# Nanobody recognition of an ester cyclase

The target is an ester cyclase from Ktedonobacterales.

Target sequence: MKKSELVRLLYEEVLNKGRLELLDELFAAQFVDHSTPEQPCGPAGVRQYIEELRRGFPDLRVVVEDVITEGEKLVVRTTWQGTHLGLYEGHEPDGRQALRSMIQIFVVRDGRLSEEWNEGEGLLDS

Starting nanobody, numbered sequentially along the chain: QVQLQESGGGLVQAGGSLRLSCAASGTIFSIDIMGWYRQAPGKERELVAGILPDGITNYADSVKGRFTISRDNAKNTVYLQMNSLKPEDTAVYYCAVWERLDPTTYETPRYWGQGTQVTVSS

The predicted pose of the binder on its target:
């Protein structure tokens, strides 16, 4: 799968629309998010993360700002927004709105996302 | 500017029901999420329920299954149907409105009603 299609499906279809059935096509079985070492490997860990995120922020909206590619690397700069309306990371919802910038660095192998690093403030960070 | 007018509060026996309404007027095109908070004597204000323009809802665990939030987008009105009321539901209930996300302006509900008292007797 081309990097541009990986970006479109991950952000527009999975994160913004909740099409979690696509995760097996997007992520390698041994996918690792190095910035979240406790996350289970592969699509199962990604599913768990996205389910928790969308439960906490049911109006979650992610906008892709920049896409940069070099060799196997795929770098995506995004803006994440939502309203804290559900339990998230052990915190009861208070209705606060969040807007955060994020940079995600992926390694793409065999047309799938295989590794990730990310930088940015979390949605509940002040 | 948005003005919120609440109605439907009152005194009810445990196990009873009430329906709260809140109509928004003014510059209503900026309204996004609508919801309800409550504050019991001596307690902090808590989110009870929220509803997105597309009808997605969220509830505090303490009211889930007993309360139903709904909205009429044409009337810019939010409702809270409160069933199986308990004495611990006694509080002042506040209508709240969020504006569409604007990172320069708001991190909390932008507009609040004056509140309506709900009292549940045993």
């Amino acid at each position: 799968m081309k990097k541009s299609e990986l970006v479109r499906l991950l952000y527009e279809e999975v994160l913004n629309k909740g099409r979690l059935e696509l995760l097996d096509e997007l992520f390698a079985a041994q996918f690792v998010d190095h910035s979240t070492p406790e996350q289970p490997c592969g699509p199962a860990g990604v599913r768990q993360y996205i389910e928790e995120l969308r439960r906490g922020f049911p109006d979650l909206r992610v906008v892709v700002e920049d896409v940069i590619t070099e060799g196997e690397k795929l770098v995506v700069r995004t803006t994440w927004q939502g309203t804290h309306l559900g339990l998230y990371e052990g915190h009861e919802p208070d209705g606060r709105q969040a807007l955060r910038s994020m940079i995600q660095i992926f390694v793409v192998r065999d047309g799938r996302l295989s590794e990730e690093w990310n930088e940015g403030e979390g949605l509940l960070d002040s | 500017q948005v003005q919120l007018q609440e109605s439907g509060g009152g005194l009810v026996q445990a196990g009873g029901s009430l329906r709260l309404s809140c109509a928004a007027s003014g510059t209503i095109f900026s309204i996004d999420i609508m919801g309800w908070y409550r504050q019991a004597p001596g307690k902090e204000r808590e989110l009870v329920a929220g509803i997105l323009p597309d009808g997605i809802t969220n509830y505090a665990d303490s009211v889930k299954g007993r309360f139903t939030i709904s909205r009429d987008n044409a009337k810019n009105t939010v409702y809270l149907q409160m069933n199986s009321l308990k004495p611990e539901d006694t509080a002042v209930y506040y209508c709240a409105v969020w504006e569409r996300l604007d990172p320069t302006t708001y991190e909390t509900p932008r507009y609040w009603g004056q509140g309506t008292q709900v009292t549940v007797s045993s």

All structures and binding outcomes here are computed predictions, not measurements.

## 1. Design E107I

E107I replaces an acidic CDR3 residue with a branched hydrocarbon. The starting nanobody has no reliable placement on the target, so the partners of its Glu107 are unknown. In the prediction, the variant looks like a worse binder than the parent sequence. It cannot be placed either, leaving the loss unexplained, and the glutamate stays.

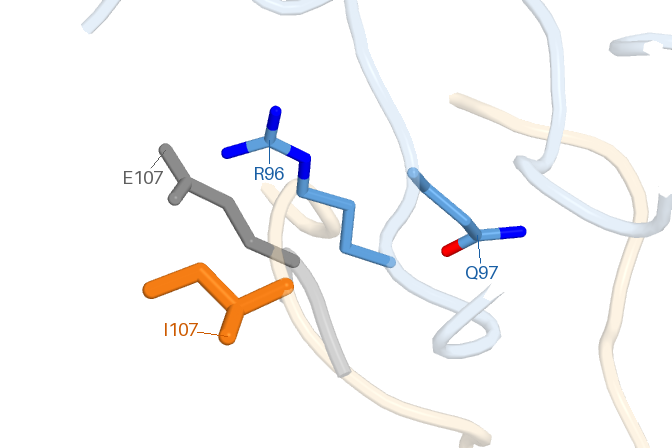
E107I, with the old side chain in gray, the new one in orange, and target Arg96 and Gln97 in blue. Only one of the repeated predictions is pictured each time, with dashes for its possible hydrogen bonds; the discussion ignores those that don't recur across predictions.

## 2. Design L52I

L52I moves the branch point of a CDR2 side chain whose contacts are undefined. Relative to the parent sequence, it makes the predicted interaction weaker. No clear binding mode emerges, but since the two residues are isomers, shape is a likelier cause than hydrophobicity.

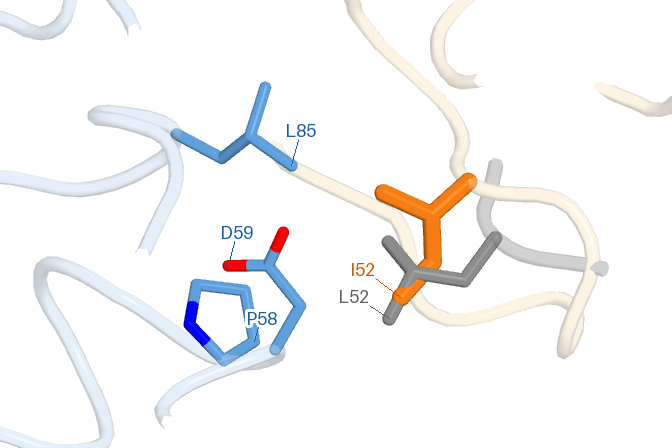
L52I beside target Pro58, Asp59 and Leu85.

## 3. Design I33W

I33W puts a large indole in CDR1, where Ile33 has no assignable partner. In this binder, the mutation is predicted to reduce binding. The placement remains uncertain, so contacts offer no explanation, and the starting nanobody remains the parent.

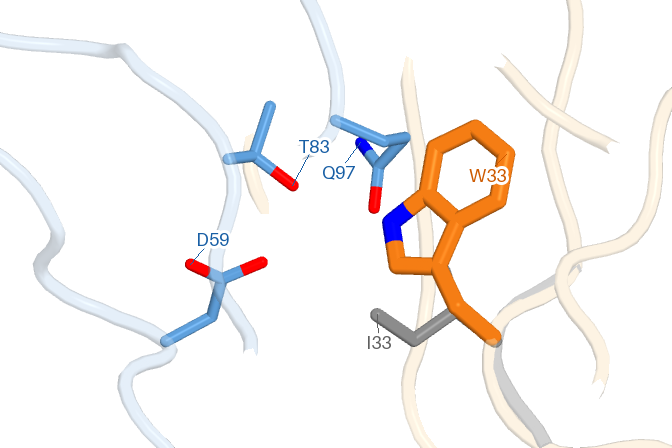
I33W with target Asp59, Thr83 and Gln97, the old binder superimposed on the new pose.

## 4. Design N58G, Y106F, R110L

N58G removes a CDR2 side chain, while Y106F and R110L remove a hydroxyl and a positive charge from CDR3. None of the old residues has established contacts. The modelled variant looks like a better binder than the parent sequence, and all three mutations are carried forward.

The nanobody now takes a defined position. Its Gly58 grazes target Leu85, its Phe106 rests against target Leu99, and its Leu110 finds no lasting partner. Glycine may let CDR2 approach more closely, and phenylalanine is easier to bury than tyrosine, but no single mutation can be credited.

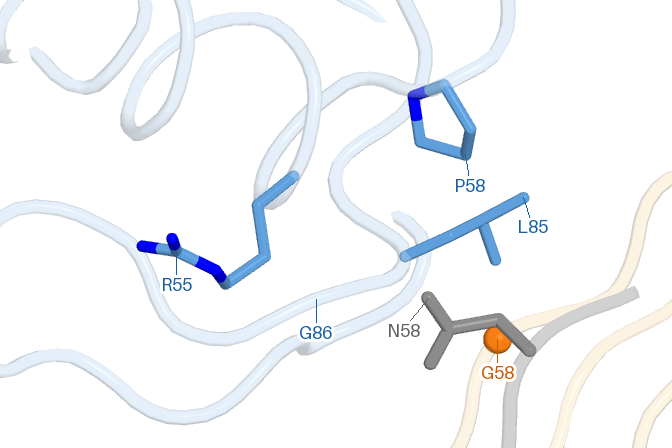
N58G with target Arg55, Pro58, Leu85 and Gly86.

## 5. Design P109K

P109K places a flexible, positively charged residue in CDR3, where Pro109 makes no consistent contact with the target. Relative to the parent sequence, it makes the computed interaction far weaker. The defined binding mode disappears. No direct contact accounts for this, though a charge here may disturb the loop's conformation.

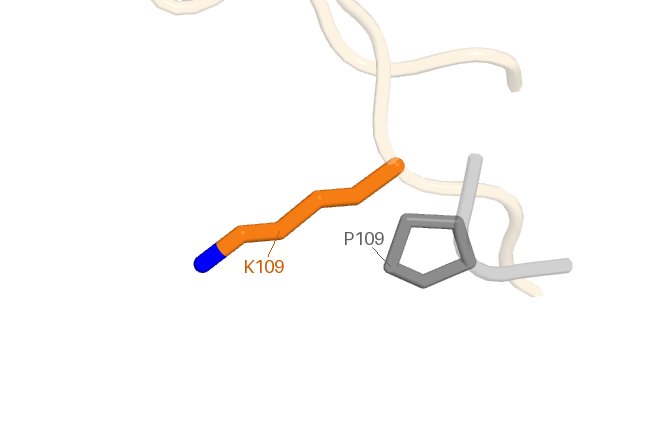
P109K, with no target residue near enough to be drawn.

## 6. Design R100S

R100S shortens and neutralizes Arg100, a CDR3 residue that only brushes target Gln97. The mutation is expected to reduce binding sharply. The nanobody can no longer be placed reliably. So light a contact hardly explains the loss, and the arginine may instead help to organize CDR3.

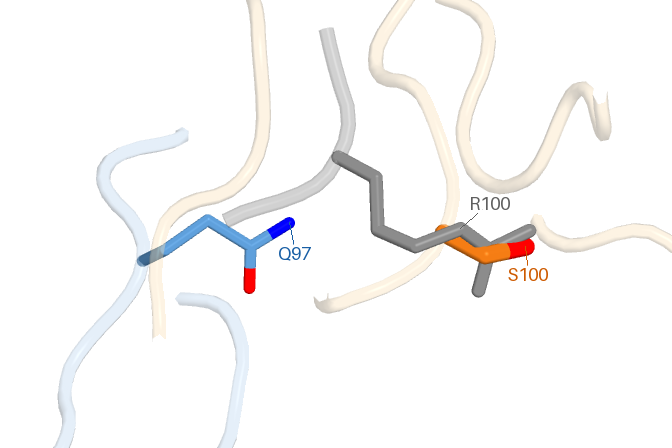
R100S next to target Gln97.

## 7. Design D32N

D32N turns a CDR1 carboxylate into an amide of similar size. The aspartate is in marginal contact with target Gln97. The variant is predicted to be a better binder than the parent sequence and takes its place.

The binder's Asn32 now forms a hydrogen bond with that glutamine. An amide can both donate and accept hydrogen bonds and costs less to desolvate than a carboxylate, which probably suits this neutral partner.

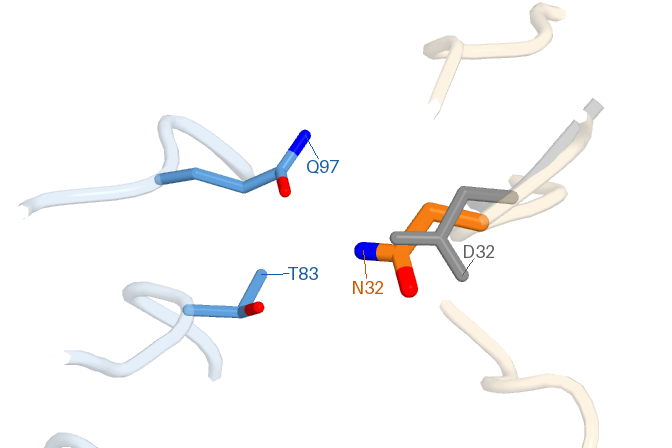
D32N with target Thr83 and Gln97.

## 8. Design L52H

L52H introduces a polar ring in CDR2, where Leu52 lies against target Asp59 and Leu85. Relative to the parent sequence, it makes the modelled interaction much weaker. No dependable binding mode survives. Together with L52I, this suggests that the site prefers leucine's particular nonpolar shape.

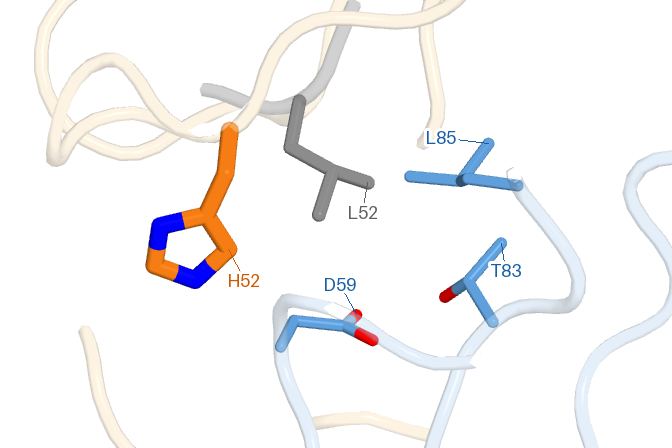
L52H among target Asp59, Thr83 and Leu85.

## 9. Design G58E

G58E adds a long acidic side chain where the binder's Gly58 skims target Leu85. In this binder, it greatly reduces predicted binding. The nanobody loses its defined position, plausibly because the target loop leaves little room for a side chain and offers a poor setting for a charge.

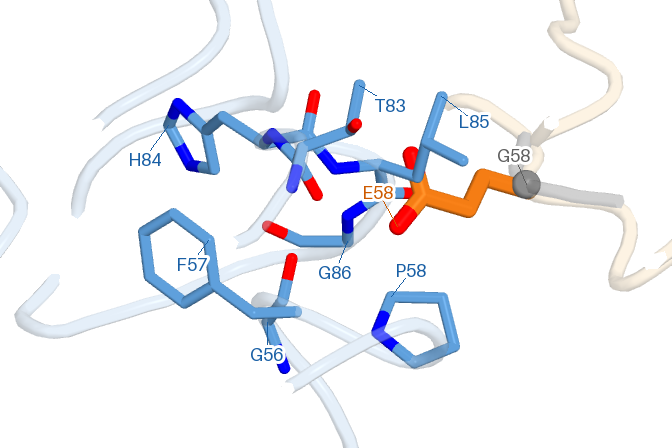
G58E overlaid on the earlier pose, with target residues including Pro58, His84, Leu85 and Gly86.

## 10. Design P109L

P109L exchanges a CDR3 proline, which still has no persistent target contact, for a more flexible hydrophobic residue. As modelled, the variant looks like a better binder than the parent sequence, and the mutation is kept.

The leucine has no regular partner either, but the nanobody shifts on the target. Its Ile33, Leu47 and Leu52 gain packing against target Thr83, Leu85 and Pro58, respectively. In exchange, its Leu52, Ile56 and Trp98 lose packing against target Leu85, Pro58 and Arg96, respectively. The benefit therefore seems indirect. Since lysine fares badly here, removing proline is probably not enough, and the nonpolar replacement may matter.

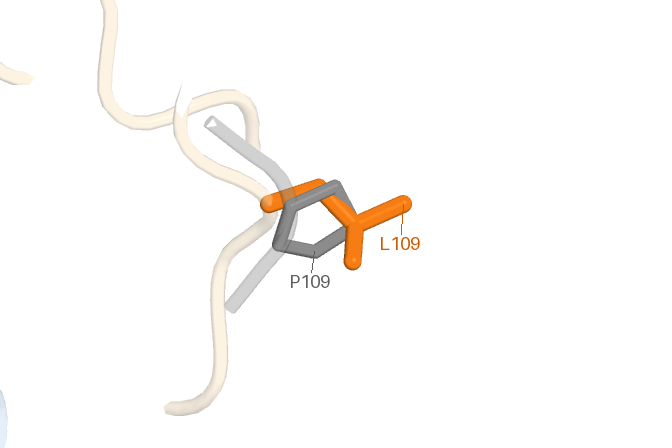
P109L, with the old binder superimposed on the new pose and no target residue within drawing range.

## 11. Design F106S

F106S trades an aromatic ring for a small polar group. In CDR3, Phe106 covers target strand residues Gln81, Gly82, Gln97 and Ala98, and its backbone hydrogen-bonds to Gln97. Relative to the parent sequence, the mutation makes the predicted interaction far weaker. The variant has no settled placement, probably because serine cannot supply the ring's broad packing surface.

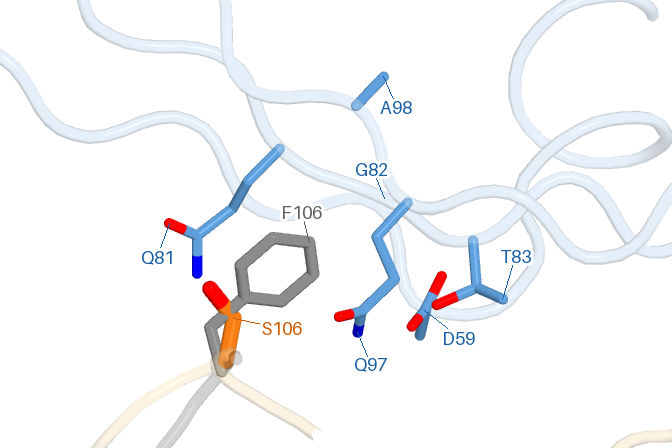
F106S overlaid on the earlier pose, with target residues including Gln81, Gly82, Gln97 and Ala98.

## 12. Design I56M, Y59E, T108H

I56M and Y59E alter CDR2, where Ile56 lightly touches target Pro58 and Tyr59 shares a backbone-to-backbone hydrogen bond with target Leu85. T108H alters CDR3, where Thr108 sits against target Gln97 and hydrogen-bonds to it through backbone and side chain. Together, the mutations are predicted to reduce binding, and none is kept.

The new residues preserve all these contacts, and the losses appear elsewhere. The binder's Ile33 leaves target Thr83, while its Phe106 loses the hydrogen bond to target Gln97 and the packing against target Ala98. These changes may explain the decline, but they cannot be traced to one mutation.

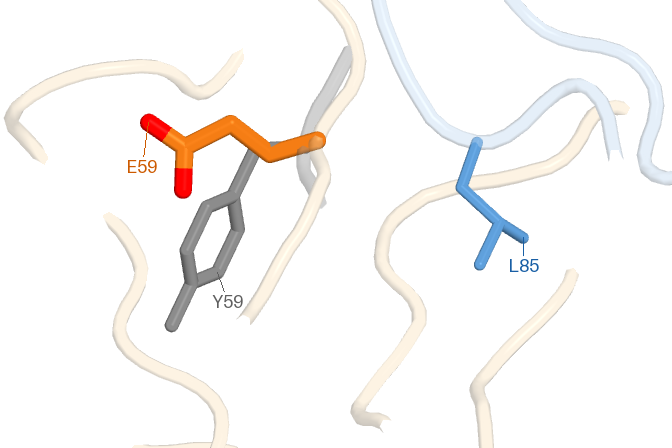
Y59E beside target Leu85.

## 13. Design F106L

F106L keeps a hydrophobic side chain but removes the ring that lies across target Gln81, Gly82, Gln97 and Ala98. In the prediction, the variant looks like a far worse binder than the parent sequence.

The nanobody moves, bringing its Leu106 against target Glu51 and Arg55, with a backbone hydrogen bond to target Arg54. Its Ile33 and Trp98 come away from target Thr83, and its Thr108 loses the backbone hydrogen bond to target Gln97. With serine also disfavored, the original patch appears to need a flat ring more than hydrophobicity alone.

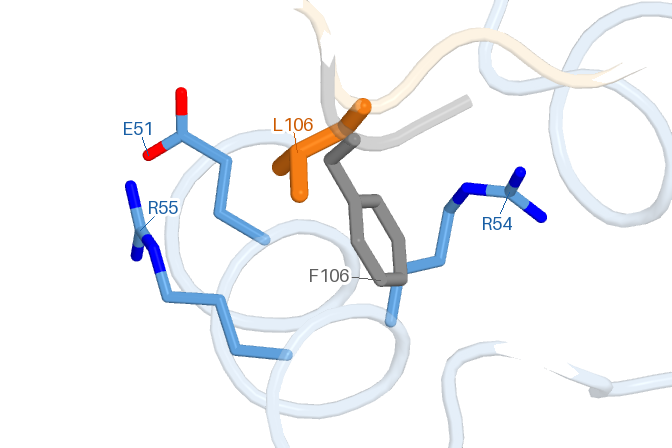
F106L with target Glu51, Arg54 and Arg55, the old binder superimposed on the new pose.

## 14. Design I33R, G58Y, Y59K

I33R and Y59K add positive charges, and G58Y adds a bulky ring. In the parent, Ile33 rests on target Thr83, while Gly58 grazes target Leu85 and Tyr59 bonds to that leucine's backbone. Relative to the parent sequence, the mutations make the computed interaction much weaker. No reliable complex remains. Crowding at binder position 58 would agree with G58E, although either new charge could contribute.

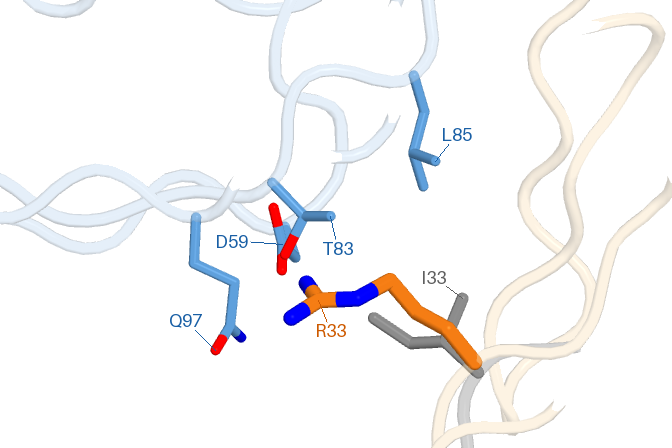
I33R overlaid on the earlier pose, with target Asp59, Thr83, Leu85 and Gln97.

## 15. Design G50A, L52V, G58W

G50A and G58W enlarge two CDR2 glycines that just reach target Leu85. L52V shortens the side chain lying against target Pro58 and Asp59. In this binder, the combination is expected to reduce binding severely. The placement becomes uncertain. Added bulk near the target loop and lost leucine packing are both plausible causes, and this design cannot separate them.

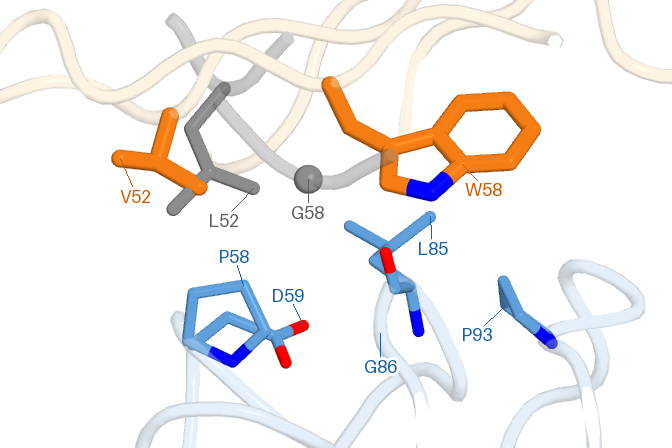
L52V and G58W with target Pro58, Asp59, Leu85, Gly86 and Pro93.

## 16. Design I33L, L52N, E107D

I33L reshapes the side chain resting on target Thr83, L52N makes the one against target Pro58 and Asp59 polar, and E107D shortens an acid that brushes target Gln97. The modelled variant looks like a much worse binder than the parent sequence. It has no clear binding mode. Losing the binder's Leu52 fits the other results at that position, but the accompanying mutations may share the blame.

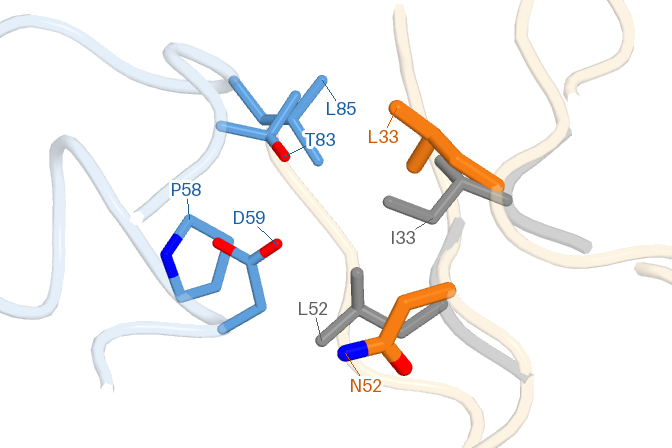
I33L and L52N overlaid on the earlier pose, with target Pro58, Asp59, Thr83 and Leu85.

## What the target wants from a binder

Design 10 is the best overall, carrying D32N, N58G, Y106F, P109L and R110L. It is predicted to bind far better than the starting nanobody, with moderate confidence in the modelled interface.

Final sequence: QVQLQESGGGLVQAGGSLRLSCAASGTIFSINIMGWYRQAPGKERELVAGILPDGITGYADSVKGRFTISRDNAKNTVYLQMNSLKPEDTAVYYCAVWERLDPTTFETLLYWGQGTQVTVSS

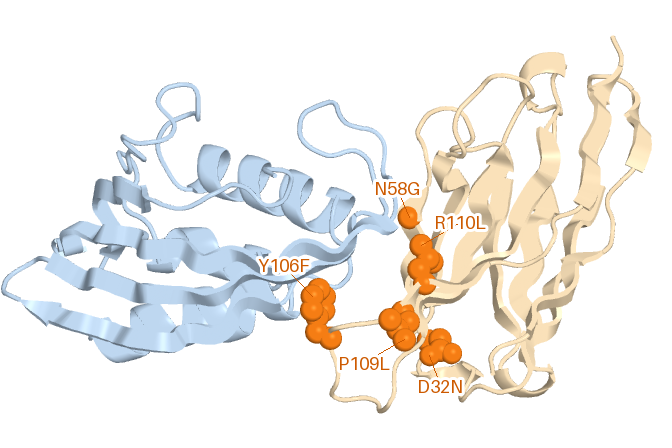
The final complex, with the target in pale blue, the binder in pale orange, and side chains that differ from the start as orange spheres.

On the target's strands, the predictions favor broad packing surfaces and neutral hydrogen-bonding groups. The binder's Phe106 spreads its ring over target Gln81, Gly82, Gln97 and Ala98, and its Thr108 bonds to target Gln97. Its hydrophobic Ile33 and Trp98 meet target Thr83, with the tryptophan also bonding to the backbone of target Gly95. An amide is preferred to an acid at binder position 32, although its hydrogen bond is not among the final design's main contacts.

Along the target's loops, the predictions favor leucine at binder position 52, against target Pro58 and Asp59, and glycine at binder position 58, where the neighboring Tyr59 pairs backbones with target Leu85. The framework also takes part, though no mutation tests it. Its Leu47 contacts target Leu85, Pro93 and Asp94, and its Tyr37 bonds to that aspartate's backbone. Its Asp61 meets target Leu87 and Glu92, bonding to the glutamate through its own backbone despite their like charges.

The predictions disfavor removing the ring at binder position 106, replacing Leu52, or enlarging Gly58. They also favor leucine over proline or lysine at binder position 109, and arginine over serine at 100, so CDR3 residues with little or no target contact should not be assumed free to vary.